# Designing a nanobody against CcdB

The surface that this nanobody covers on CcdB, a protein from Bacillaceae, runs from one helix across a loop and neighbouring strands to another helix. It mixes nonpolar side chains with charged ones.

Target sequence: MTRVLVVDDAKFMRVKIREILEEANYIIAGEAADGEQAADLYKKLRPDLVTMDITMPVKNGIKALRDILTFDPKAKVIMCTAMRQQRIVTEAIELGAKDFIVKPFEETKVLEAVSRVMGH

Starting nanobody: QVQLVETGGGLVQPGGSLRLSCTASGFTVSSYSMNWVRQAPGKGLEWLSGIIGSFGITSYADSVKGRFTISRDNAKNTLYLQMNSLQPDDTAVYFCARNKYGLARFGLGDLDYWGQGTQVTVSS

This is the structural model for those sequences.
Amino acid sequence: MTRVLVVDDAKFMRVKIREILEEANYIIAGEAADGEQAADLYKKLRPDLVTMDITMPVKNGIKALRDILTFDPKAKVIMCTAMRQQRIVTEAIELGAKDFIVKPFEETKVLEAVSRVMGH
Amino acid sequence: QVQLVETGGGLVQPGGSLRLSCTASGFTVSSYSMNWVRQAPGKGLEWLSGIIGSFGITSYADSVKGRFTISRDNAKNTLYLQMNSLQPDDTAVYFCARNKYGLARFGLGDLDYWGQGTQVTVSS
């Protein structure tokens, strides 16, 4: 069973992602509200997958992505963003992110991305 | 079932142009990173170009940059390679290939489905 760490500074967004994933039988191993919590919880929880918002106040998602992949180069991270800037997407690719989900979330797009990354 | 079918190859004179097509079935082209790869006679695989999933970011190998253009038509679920200023050393079998992920570093890694290829021959 796939264990997911959900990272977004907005509680509403964390609830929405949790509902989508739990209905599809994924397990939410934990939630983080900023990039520092995300990196710390990754190390503690060792989830199979991270969904990670880019724009967060304490440590942004790109910095958190870098920290997680430095710790575990095999980490599977899907970035979540309302922004479509090429530079940000290119940086995430270079760091090793596996997919993006564009806000506002659509259930089928979220599940397709997760399934693709997990090889289901 | 996932399938990729290339068309548009053929014989062309040096300096000529061709457009290759790759029609996909069993998946949505815009959800994956898609690539063009070629194999010249007696040589290994050479990655040529890729287009990144939902964002449409493109990249090219130095050997084809400025001459080749990757594009796609999401309504037809089809990937294209426009090839201009063709030279004899562009002679090869051209493949389209899907990366298993929606984001991927460009190159030959993690290409999980391939077409059967289309022959391009550039000669006088």

Residues are numbered sequentially along each chain, without an antibody numbering scheme. All structures and changes in binding are computed, not measured. Each design edits the baseline, the best sequence so far, within its binding loops, CDR1 to CDR3.

## 1. R105G

R105G, in CDR3, ranks lower than the starting nanobody. Neither sequence is placed reliably on the target, so contacts cannot explain the difference, and the start remains the baseline.

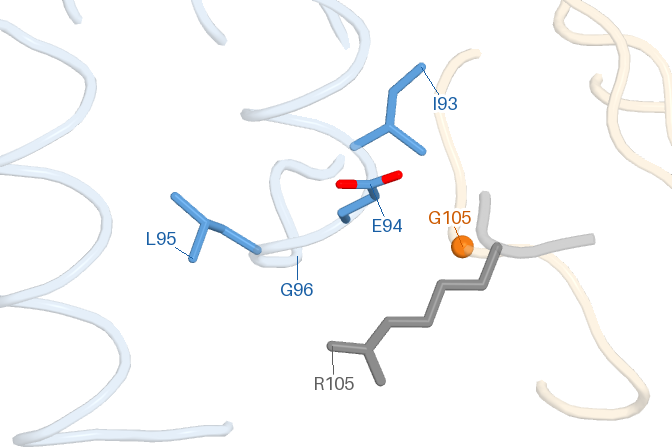
R105G beside target Ile93, Glu94 and Leu95, with the old side chain gray, the new residue orange and the target blue. These views use one predicted model apiece and draw its polar contacts as dashes; only those that persist from model to model count as bonds in the text.

## 2. S54Y

S54Y, in CDR2, brings a predicted gain and becomes the baseline. The nanobody now takes a defined position, with Tyr54 against Val102 on a target strand. The aromatic ring probably covers nonpolar surface that serine is too small to reach.

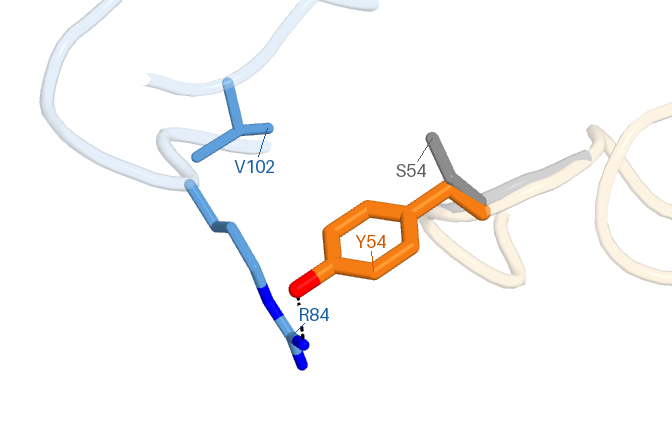
S54Y with target Arg84 and Val102.

## 3. S31D

S31D, in CDR1, leaves the ranking essentially unchanged and is not kept. Ser31 only grazes target Arg116, whereas Asp31 forms salt bridges with target Lys109 and Arg116. It also lies near target Glu112, whose negative charge may offset the attraction.

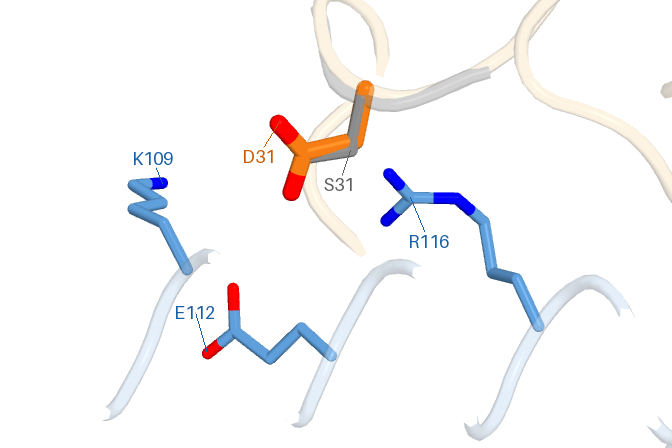
S31D with target Lys109, Glu112 and Arg116.

## 4. I52F/I57P

With I52F/I57P in CDR2, the modelled interaction gets much weaker. In the baseline, Ile52 rests on Ile93 of a target helix, while Ile57 skims Gln86, Val89 and Thr90 of the same helix. The variant has no dependable placement. Phenylalanine may crowd the helix, or proline may distort the loop, but the effects cannot be separated.

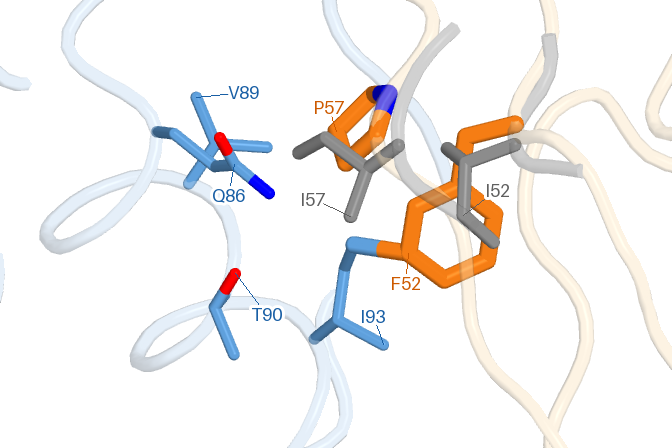
I52F/I57P with target Gln86, Val89, Thr90 and Ile93.

## 5. Y101I/L103E

Y101I/L103E, in CDR3, gives a large predicted loss. Tyr101 ordinarily lies against target Lys98 and Val117. Leu103 nestles among target Ile93 and residues Ala97 to Phe100, sharing a backbone hydrogen bond with Lys98. After the edits, the arrangement of the complex is uncertain. Removing the ring and putting a charge into a largely nonpolar site are both plausible causes.

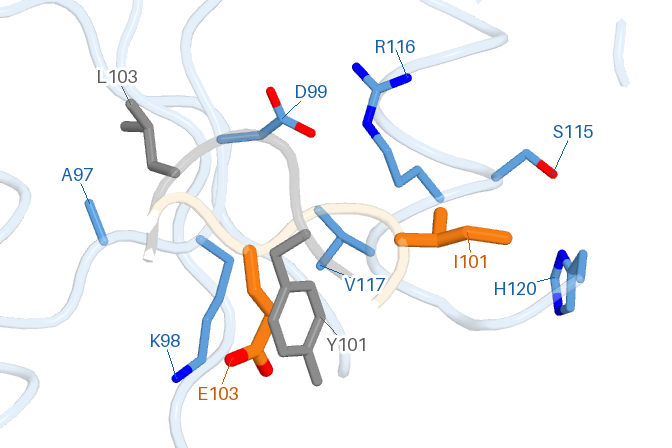
Y101I/L103E laid onto the baseline pose, with target Ala97, Lys98, Asp99 and Val117.

## 6. G53A

G53A, in CDR2, ranks about level with the baseline, which stays in place. Gly53 has no consistent partner, while the methyl group of Ala53 meets target Phe100. However, the binder's Leu103 stops packing against target Lys98, which may cancel the benefit.

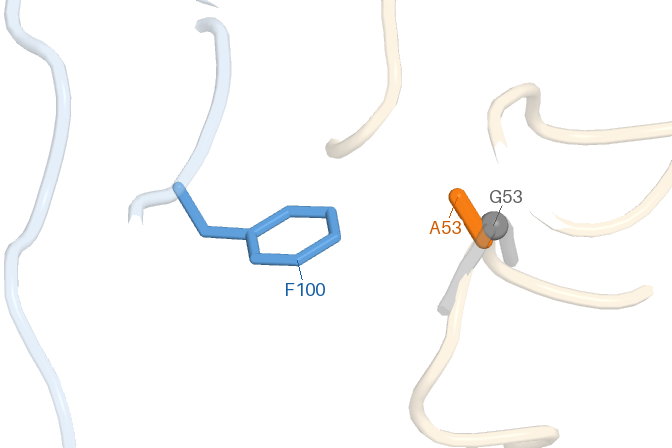
G53A with target Phe100.

## 7. Y32E

The CDR1 edit Y32E ranks lower. Tyr32 lies against target Arg116, and with glutamate the nanobody has no clear position. Although an acid might seem a natural partner for arginine, the broad face of the ring appears to suit this spot better.

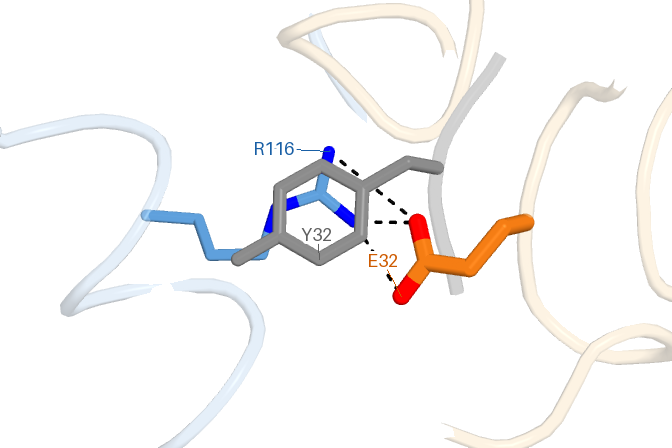
Y32E with target Arg116.

## 8. S31D/L103R

S31D/L103R produces a large predicted loss. No reliable complex emerges to compare with Ser31's light touch on target Arg116 or Leu103's fit by target Ile93 and Phe100. Because S31D alone is neutral, L103R is the likely cause: a long, charged side chain presumably fits poorly in the leucine's site.

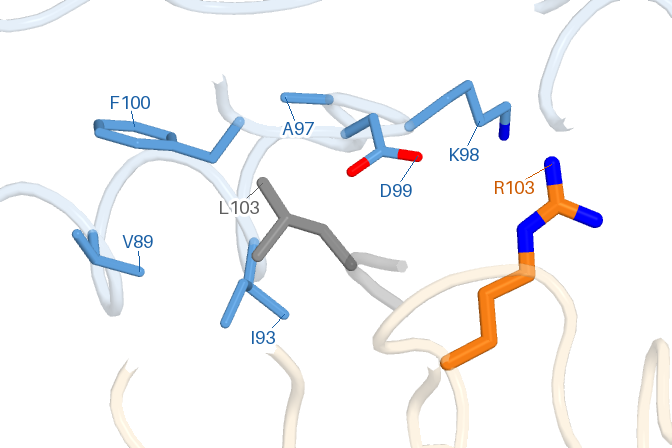
L103R laid onto the baseline pose, with target Ile93, Ala97 and Phe100.

## 9. Y101R

Y101R makes the modelled interaction far weaker. The variant cannot be positioned with confidence, whereas Tyr101 sits against target Lys98 and Val117. Arginine lacks the aromatic ring and would bring positive charge near that lysine, and either difference could matter.

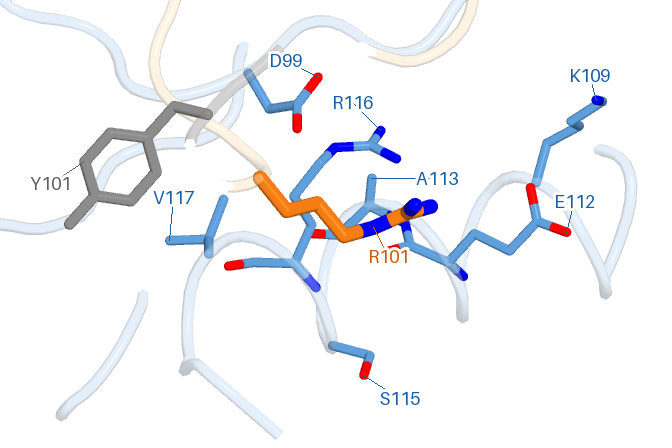
Y101R laid onto the baseline pose, with target Asp99, Arg116 and Val117.

## 10. G102D/R105S

G102D/R105S, in CDR3, ranks far lower. In the baseline, the backbone of Gly102 hydrogen-bonds to target Asp99, and Arg105 bonds to the backbone of target Glu94. The variant's contacts are uncertain. Asp102 could repel Asp99, and serine may be too short to replace arginine, so neither edit can be singled out.

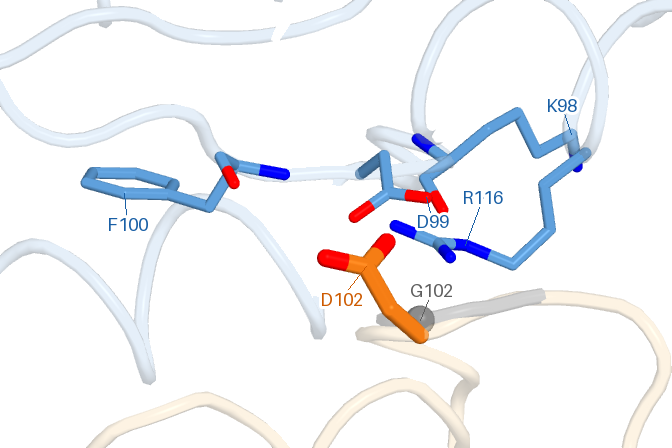
G102D laid onto the baseline pose, with target Lys98, Asp99, Phe100 and Arg116.

## 11. Y32F/F55N

Y32F/F55N leads to a large predicted loss. Beforehand, Tyr32 touches target Arg116, and Phe55 in CDR2 covers target Val89 and Phe100. Afterwards, no convincing placement remains. Putting a small polar amide on a nonpolar patch is the more drastic change, but the missing hydroxyl at position 32 may also contribute.

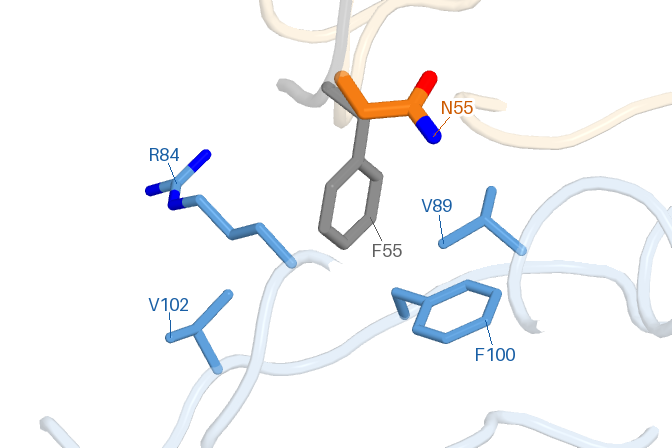
F55N with target Arg84, Val89, Phe100 and Val102.

## 12. R105Y

R105Y ranks far below the baseline. Arg105 donates a hydrogen bond to the backbone of target Glu94, near the end of a helix, while the tyrosine variant finds no settled position. Since glycine also ranks lower, the site seems to favor a long, positive donor that can reach exposed carbonyl groups.

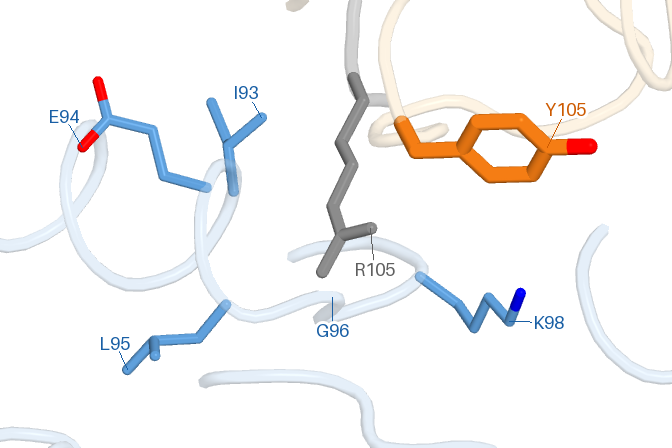
R105Y with target Ile93, Glu94, Leu95 and Gly96.

## 13. S31D/G53A

With S31D/G53A, the modelled interaction gets stronger, and both edits join S54Y in the baseline. Asp31 replaces serine's glancing contact with salt bridges to target Lys109 and Arg116, though it lies close to Glu112. Ala53 reaches target Phe100, which glycine does not.

The binder's Tyr54 also gains a backbone hydrogen bond with target Arg84. Each edit is neutral alone, so together they may seat the loops in a way that neither achieves separately.

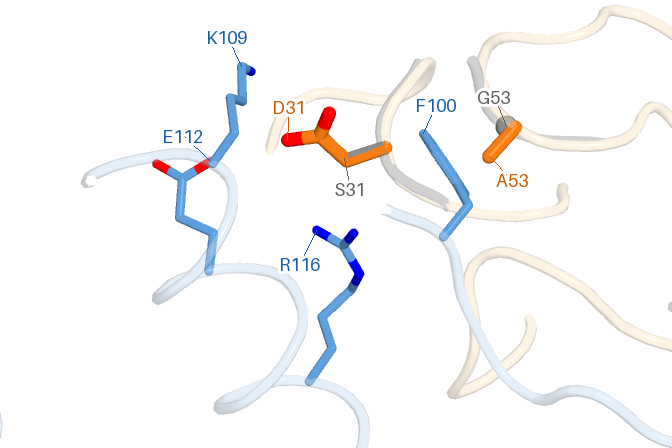
S31D/G53A with target Phe100, Lys109, Glu112 and Arg116.

## 14. D31Q

D31Q gives a predicted loss, so Asp31 stays. Glutamine turns the like-charge encounter with target Glu112 into a hydrogen bond but gives up the salt bridges to Lys109 and Arg116. The bond between binder Tyr54 and target Arg84 also disappears. In this background, the charge appears to be worth its local repulsion.

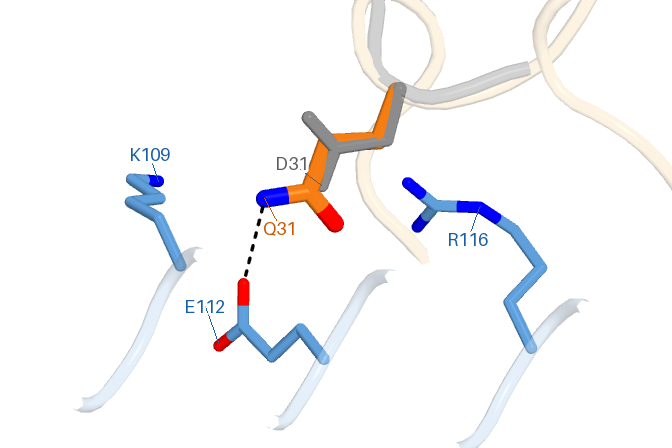
D31Q with target Lys109, Glu112 and Arg116.

## 15. A53G/L108P

A53G/L108P ranks much lower. Glycine gives up alanine's contact with target Phe100, while position 108 in CDR3 has no regular target partner as either leucine or proline. Elsewhere, Tyr54 loses its packing and hydrogen bond with target Arg84, and Arg105 loses its bond to target Glu94. Undoing Ala53 probably explains part of the drop, and proline may add to it by reshaping CDR3.

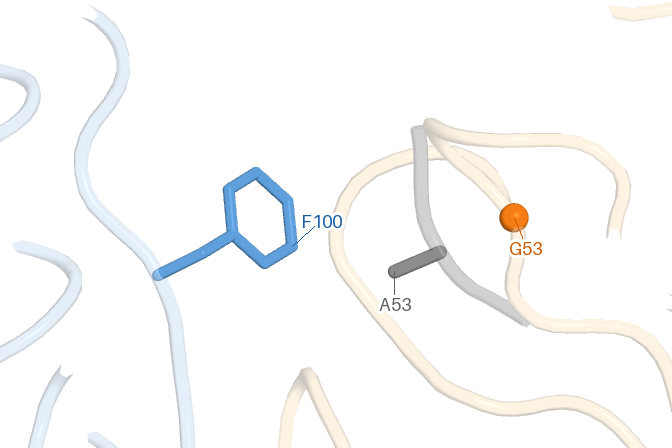
A53G with target Phe100.

## 16. A53M

A53M yields a predicted gain and becomes the baseline. Ala53 touches target Phe100, yet the larger Met53 makes no persistent target contact. The binder's Phe55 gains a backbone hydrogen bond with target Gln86, while Tyr54 leaves target Arg84 and Leu103 no longer packs against target Lys98. Methionine may act indirectly by shifting CDR2, but these contacts do not clearly explain the gain.

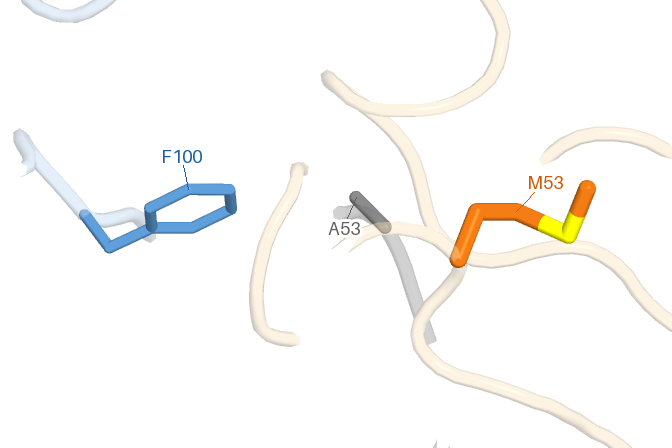
A53M with target Phe100.

## The resulting nanobody

The best design is S31D/G53M/S54Y. It ranks far higher than the start, and its interface is predicted with moderate confidence.

Final sequence: QVQLVETGGGLVQPGGSLRLSCTASGFTVSDYSMNWVRQAPGKGLEWLSGIIMYFGITSYADSVKGRFTISRDNAKNTLYLQMNSLQPDDTAVYFCARNKYGLARFGLGDLDYWGQGTQVTVSS

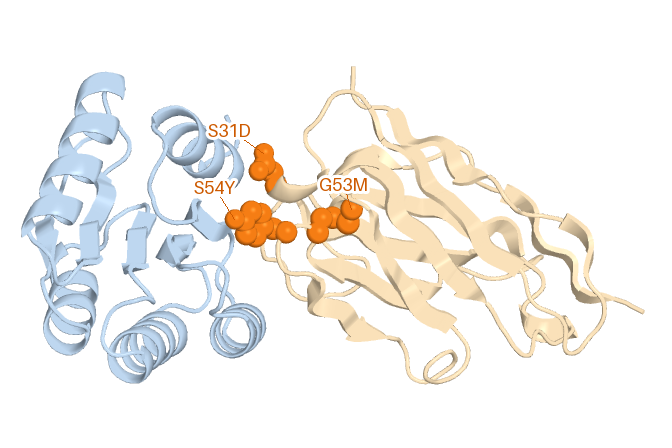
The whole final complex, with the target pale blue, the binder pale orange and the side chains of S31D/G53M/S54Y as orange spheres.

## What this target wants from a binder

The predictions favor nonpolar side chains over the target's strands and adjoining helix. In CDR3, Leu103 contacts target Met79, Ile93, Ala97, Asp99 and Phe100, and pairs its backbone with that of Lys98. In CDR2, Tyr54 covers target Phe100 and Val102, while Phe55 covers target Thr81, Val89 and Phe100. The binder's Ile52 and Ile57 meet target Ile93 and Val89, respectively.

Around this core, they favor tyrosine at binder position 101, against target Lys98 and Val117, and at position 32, against target Arg116. Gly102 offers its backbone to target Asp99, and Arg105 reaches the backbone of target Glu94 and Leu95. Asp31 pairs with target Lys109, but its predicted benefit emerges only alongside an edit at position 53, where methionine ranks highest of the residues tried.

The predictions argue against introducing charge at binder positions 32, 101 and 103, and against replacing Arg105. Proline at 57 or 108, extra bulk at 52, a polar residue at 55 and an acid at 102 also call for caution, although each is tested only with another edit.